Designing a nanobody against a TetR family regulator

The target is a TetR family transcriptional regulator from Actinomycetes, possibly just one domain of it.

Target sequence: MSGPGEPARPAGSGARGRGPGRRPGPTETREKILAAARDLFAEKGYDGASLRAIARAAEVDPALVHHFFGNKEGVFVEAMRFPVDPSVLLPRIMSFPPDRLGEGLVRTFLQVWGDEDRRAPMLAMLRSAMTNEQAASLLREFVTSALFGRASQATEAPPLGIQAAAGQMIGLMILRYVLRIEPLASASEDELIELVAPTLQRYLTS

Starting nanobody, numbered sequentially along the chain: QVQLQESGGGLVQAGGSLRLSCAASGNISSGSAMGWYRQAPGKEREFVAAILRNGETYYADSVKGRFTISRDNAKNTVYLQMNSLKPEDTAVYYCASYAKGYWGQGTQVTVSS

All structures and binding outcomes here are computed predictions, and none has been measured in an assay.

The first trial mutates N to S at position 54, in the nanobody's CDR2. This variant is predicted to bind less favorably than the reference, which for now is the starting design. N54 hydrogen bonds to target Q153 through its backbone and also packs against that residue. Serine keeps the bond but loses the packing, probably because it is too short.

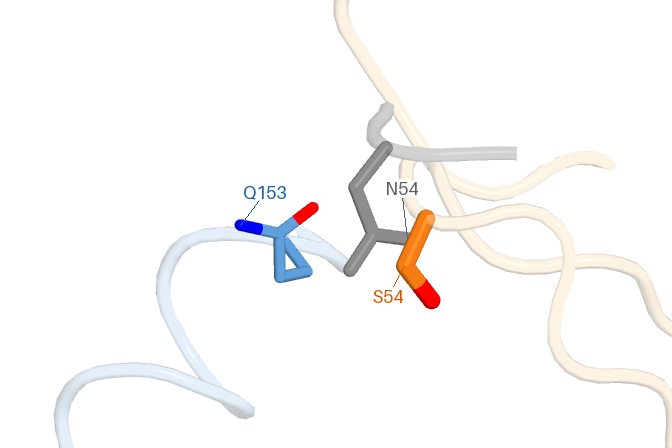
N to S at position 54 beside target Q153, with the old side chain in gray, the new one in orange and the target in blue. Here and below, any dashes link polar atoms that lie close in one sampled model; the discussion ignores those that don't recur across predictions.

With N to D at position 54, predicted affinity stays about level with the reference. Aspartate has nearly the shape of asparagine and preserves both the backbone bond and the packing on target Q153. Size therefore seems to matter more here than charge. N54 is retained.

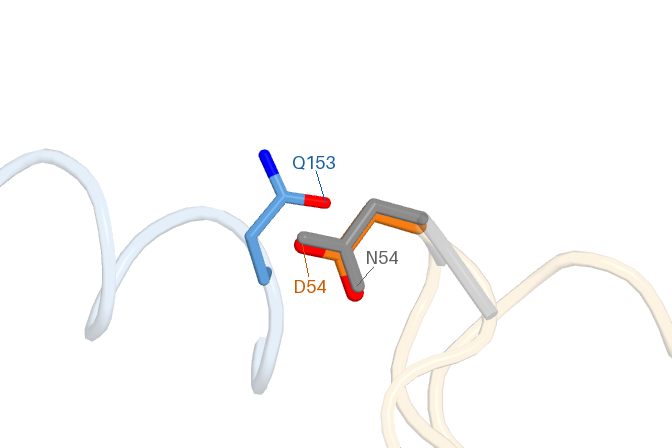
N to D at position 54, with target Q153.

Consider Y to R at position 98, in CDR3. Modelled affinity is lowered. The tyrosine rests against target M94, P98 and L101, a hydrophobic group well suited to an aromatic ring. Arginine still touches M94 and hydrogen bonds to the target backbone at M94 and F96, but gives up P98 and L101, while binder Y37 stops packing on target F96. The new polar bonds apparently do not repay the lost nonpolar contact.

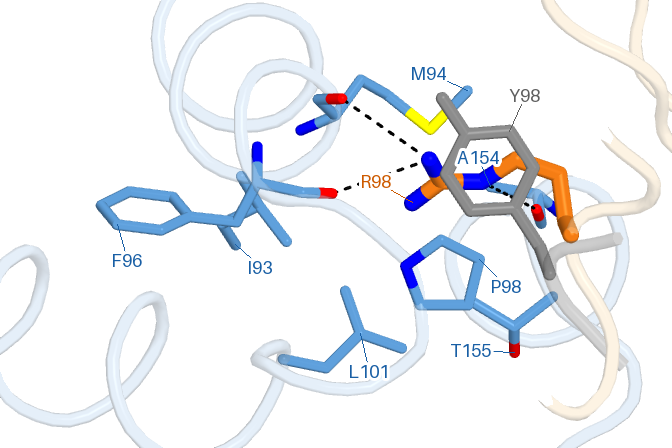
Y to R at position 98, with target residues including M94, F96, P98 and L101.

Mutating S to L at position 29, in CDR1, is predicted to hinder binding. The serine only grazes target E156, and the leucine makes no lasting contact with the target. So small a change in contacts does not explain the loss.

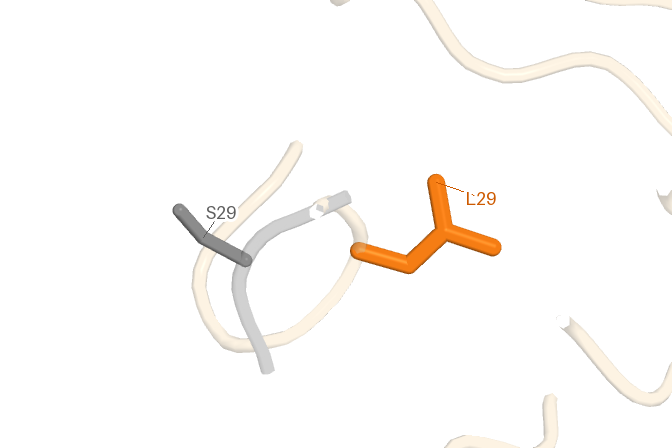
S to L at position 29, with the old binder overlaid on the new pose and no target residue near enough to draw.

G to A at position 101, in CDR3, moves predicted binding upward. Glycine hardly reaches target P98 and D99, whereas alanine packs against both. The added methyl plausibly fills a small gap beside this target loop, and may also steady CDR3. Elsewhere, binder Y58 gains a hydrogen bond to target R150. The design carrying A101 becomes the reference.

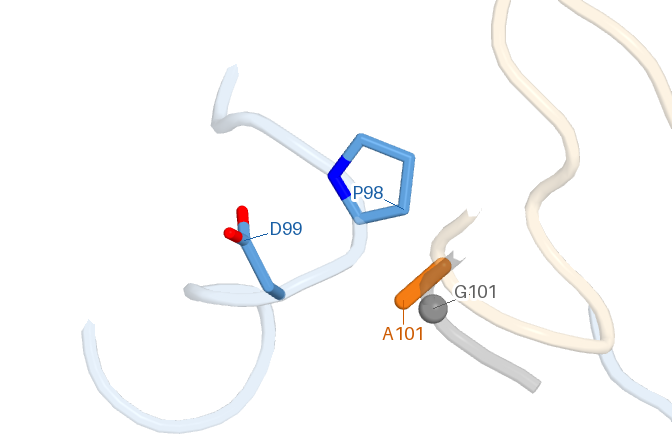
G to A at position 101, with target P98 and D99.

Y to T at position 98 is a predicted loss for binding. In the current reference, the tyrosine hydrogen bonds to the backbone of target M94 as well as packing on M94, P98 and L101. Threonine trades all this for a bond to the backbone of target A154. Binder F47 and A99 pick up contacts with target M94 and T155, respectively, but binder Y37 loses both its bond and its packing with target F96. As with arginine, a polar bond seems a poor substitute for the ring.

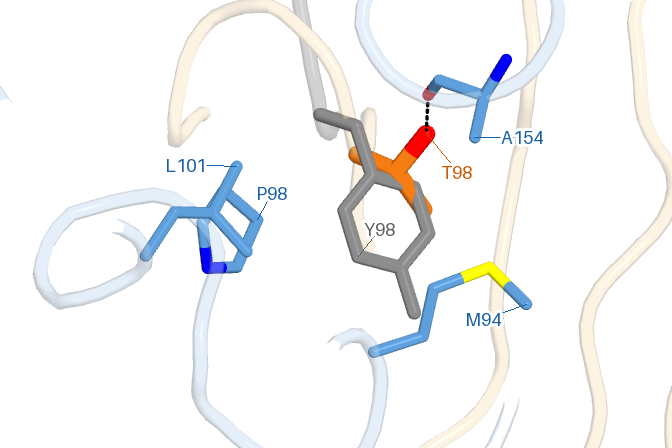
Y to T at position 98, with target M94, P98, L101 and A154.

The variant with E to Y at position 56, in CDR2, is predicted to bind far less favorably than the reference. The glutamate forms a salt bridge with target R150. Tyrosine finds no stable contact, and the hydrogen bond from binder Y58 to R150 disappears too. The likely reading is that this arginine needs a negatively charged partner.

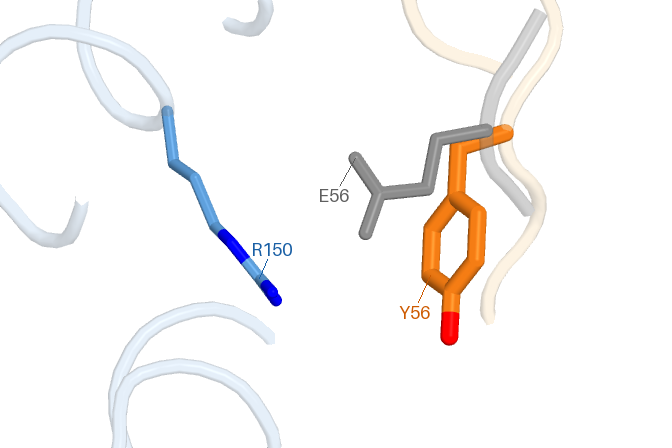
E to Y at position 56, with target R150.

With A to I at position 99, in CDR3, predicted affinity sinks below the reference. Both side chains pack on target E156, so the extra bulk brings no new partner. Next door, binder Y98 loses its hydrogen bond to the backbone of target M94, suggesting that the branched isoleucine disturbs how the loop sits.

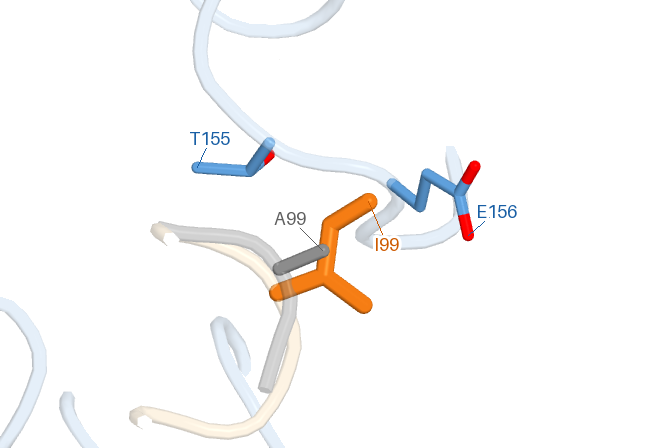
A to I at position 99, with target T155 and E156.

Take A to L at position 50, in CDR2. Computed affinity is lowered. Leucine does pack on target M94, which alanine only brushes, and binder Y98 gains a bond to the backbone of target F96. However, binder L52 comes away from target M94 and Q153, and binder Y37 from target P98. The larger side chain appears to make its own contact by crowding out those of its neighbors.

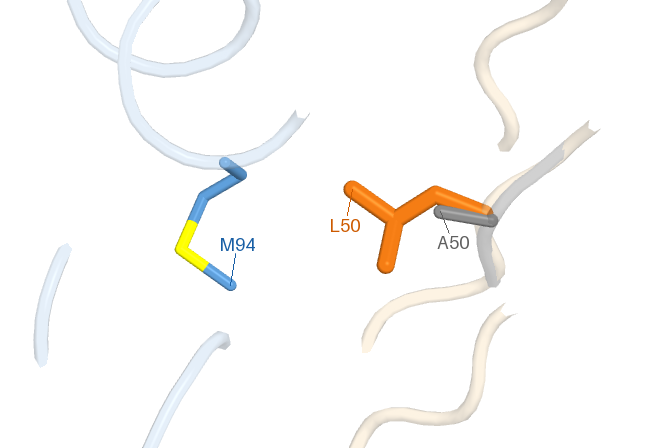
A to L at position 50 beside target M94, with the old binder overlaid on the new pose.

For this nanobody, A to R at position 33, in CDR1, is expected to hinder binding severely. The alanine sits against target A154, near the end of a helix. With arginine the complex has no reliable predicted arrangement, so its contacts cannot be interpreted. A long, charged side chain probably does not fit so close an approach.

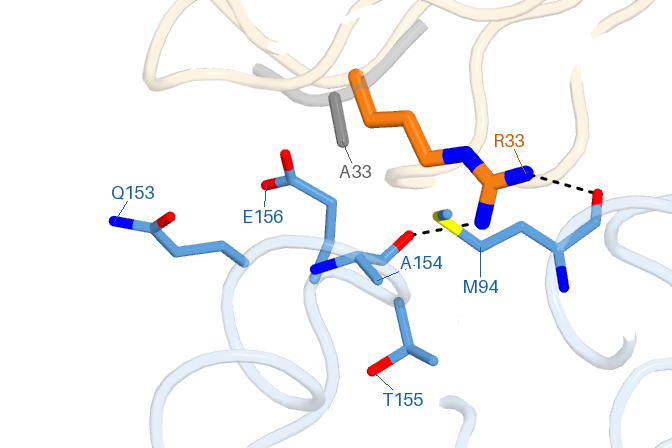
A to R at position 33, with target M94 and Q153 through E156.

K to Y at position 100, in CDR3, sends predicted binding downward. The lysine makes only glancing contact with target E156, while the tyrosine packs on S206, the target's C-terminal residue. Losing a positive charge near the glutamate may cost more than that packing returns, though the contacts alone do not settle it.

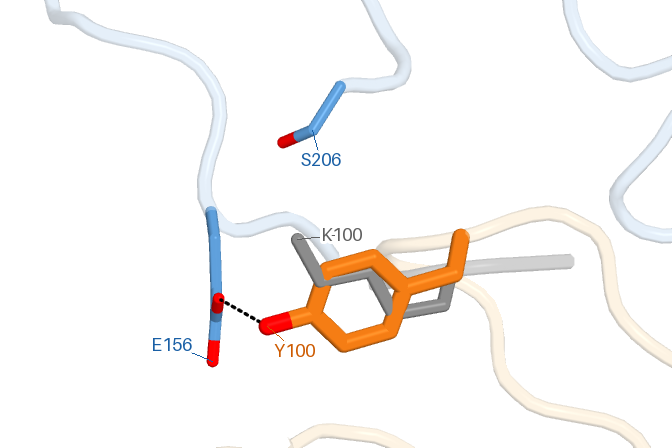
K to Y at position 100, with target E156 and S206.

Y to F at position 58, in CDR2, is a predicted gain for binding. The tyrosine packs on target L90 and P91 and hydrogen bonds to R150. Without the hydroxyl that bond is gone, and the ring now lies against target P91 and M94. This nonpolar helix face seems to suit a plain aromatic ring, and R150 still has binder E56 as a partner. F58 joins A101 in the new reference.

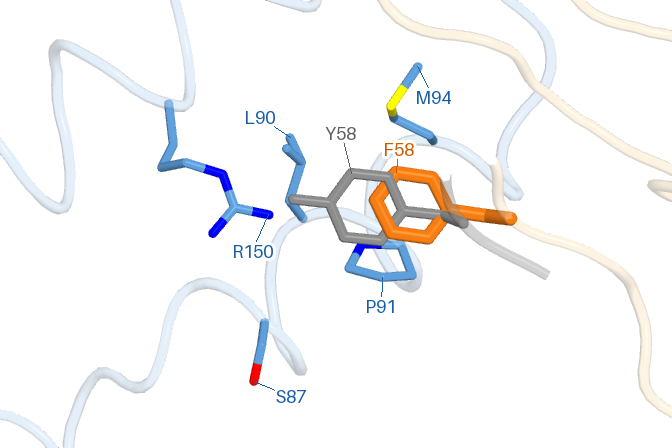
Y to F at position 58, with target S87, L90, P91, M94 and R150.

The variant with A to L at position 101 is predicted to bind less favorably than the reference. The alanine by now packs on target T205 as well as P98 and D99. Leucine keeps P98 and T205 but loses D99. Since alanine outperforms both glycine and leucine in the predictions, the space appears to be about right for a methyl group.

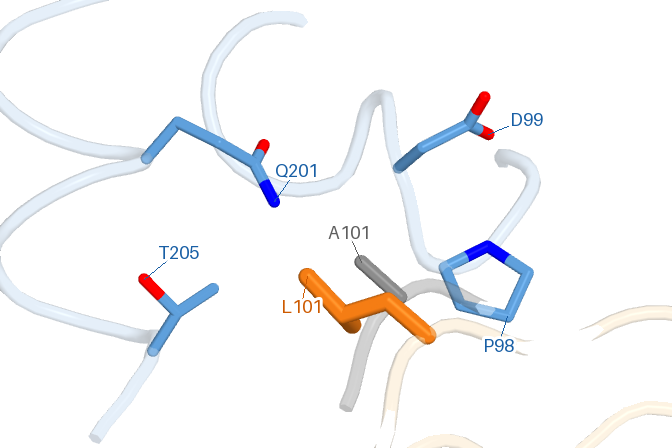
A to L at position 101, with target P98, D99, Q201 and T205.

With E to R at position 56, predicted affinity falls far below the reference. The glutamate's salt bridge to target R150 is no longer possible, and no trustworthy pose emerges. Repulsion between the arginines is plausible, but neutral tyrosine also does very badly here, so losing the acid may be enough.

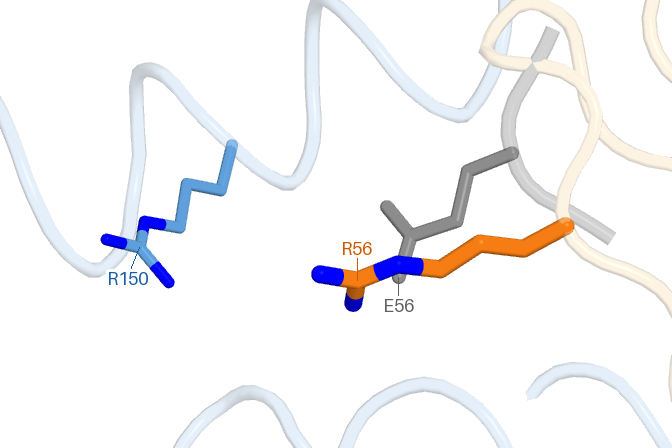
E to R at position 56, with target R150.

Consider A to P at position 33. Modelled affinity is raised. Proline keeps the packing on target A154 and extends it to T155, while binder S32 recovers a hydrogen bond to target E156 that it had in the starting design. Unlike arginine, the compact ring seems to fit where the target helix turns into a loop, and it may also stiffen CDR1. P33 is carried forward with F58 and A101 as the reference.

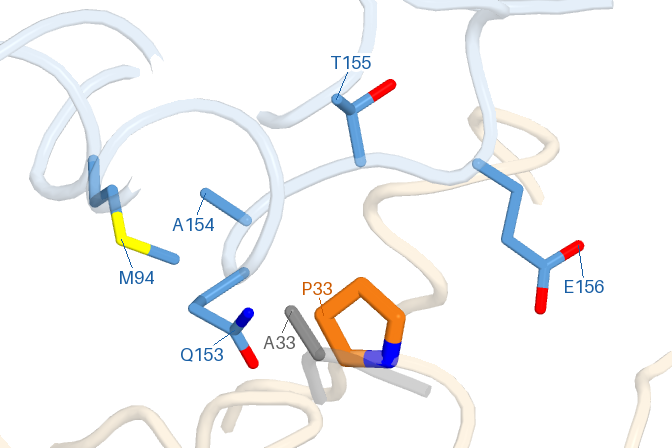
A to P at position 33, with target M94 and Q153 through E156.

Mutating L to G at position 52, in CDR2, is predicted to hinder binding greatly. The leucine packs on target M94, Q153 and A154, bridging two helices, whereas glycine scarcely meets Q153 and A154. Binder R53 loses its bond to the backbone of target S152 and its packing on Q153, and binder A101 leaves target T205. New contacts do form: binder R53 makes a salt bridge to target E156, binder P33 packs on that glutamate, and binder F47 touches target M94. They apparently cannot make up for the space the leucine leaves.

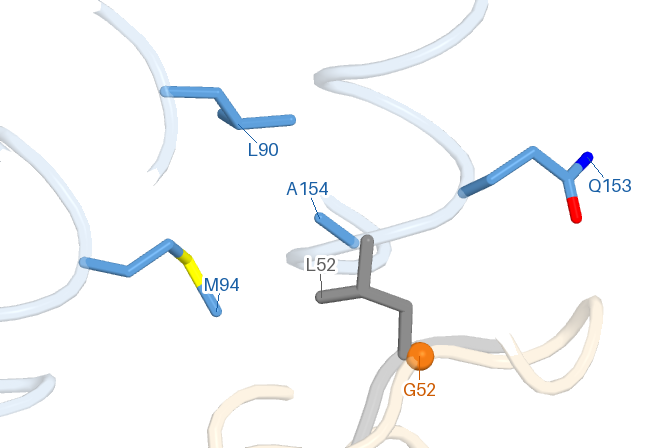
L to G at position 52, with target L90, M94, Q153 and A154.

Y to P at position 98 drives predicted binding sharply downward. Proline retains only the contact with target P98, losing the packing on M94 and L101 and the bond to the M94 backbone. Binder Y37 and F58 also stop packing on target F96 and M94, respectively, although binder R53 gains a salt bridge to target E156. Every replacement tried at position 98 loses target L101 and loosens the hold of binder Y37 on target F96, suggesting that this tyrosine supports the surrounding interface. Proline may distort CDR3 as well.

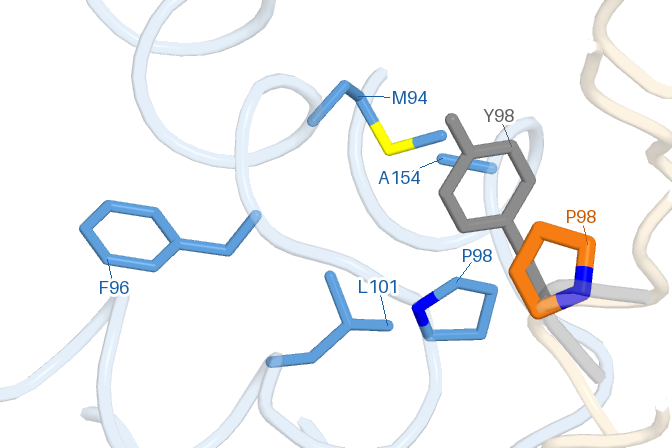
Y to P at position 98, with target M94, F96, P98, L101 and A154.

The best design overall carries A to P at position 33, Y to F at position 58 and G to A at position 101. It is predicted to bind far better than the starting nanobody, with a confidently modelled interface.

Final sequence: QVQLQESGGGLVQAGGSLRLSCAASGNISSGSPMGWYRQAPGKEREFVAAILRNGETFYADSVKGRFTISRDNAKNTVYLQMNSLKPEDTAVYYCASYAKAYWGQGTQVTVSS

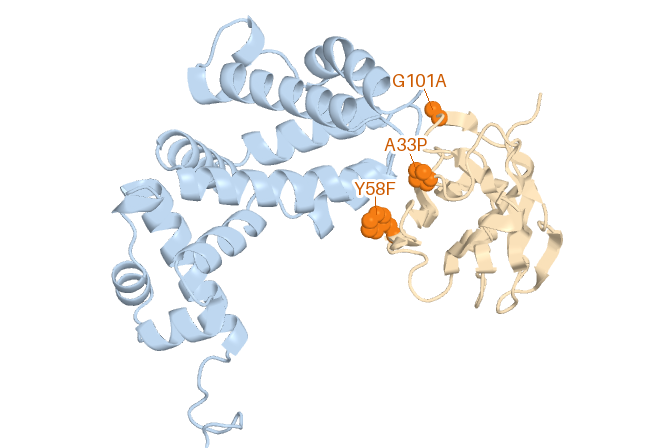
The whole final complex, with the target in pale blue, the binder in pale orange and the side chains that differ from the start as orange spheres.

Against this target, the predictions favor a binder that covers the largely nonpolar surface from L90 to L101 and holds the neighboring stretch from R150 to E156. They favor tyrosine at binder position 98 against target M94, P98 and L101, a hydrophobic side chain such as leucine at 52 between target M94 and A154, and phenylalanine at 58, which in the final model lies on target L90, P91 and M94. Binder position 56 wants an acid facing target R150, and 54 does about equally well with asparagine or aspartate against target Q153. Binder Y37, F47 and W103 also pack along target S95 to P98, and binder R53 hydrogen bonds to the target backbone at S152, Q153 and T155, though none of these binder residues is tested by mutation.

Where the surfaces come close, the predictions favor compact binder residues: proline at 33 and alanine at 50, 99 and 101. They argue against adding bulk at those sites or at 29 and 100, against removing the charge at 56, and against giving up the packing of binder L52 or Y98, even when new hydrogen bonds or salt bridges form in exchange.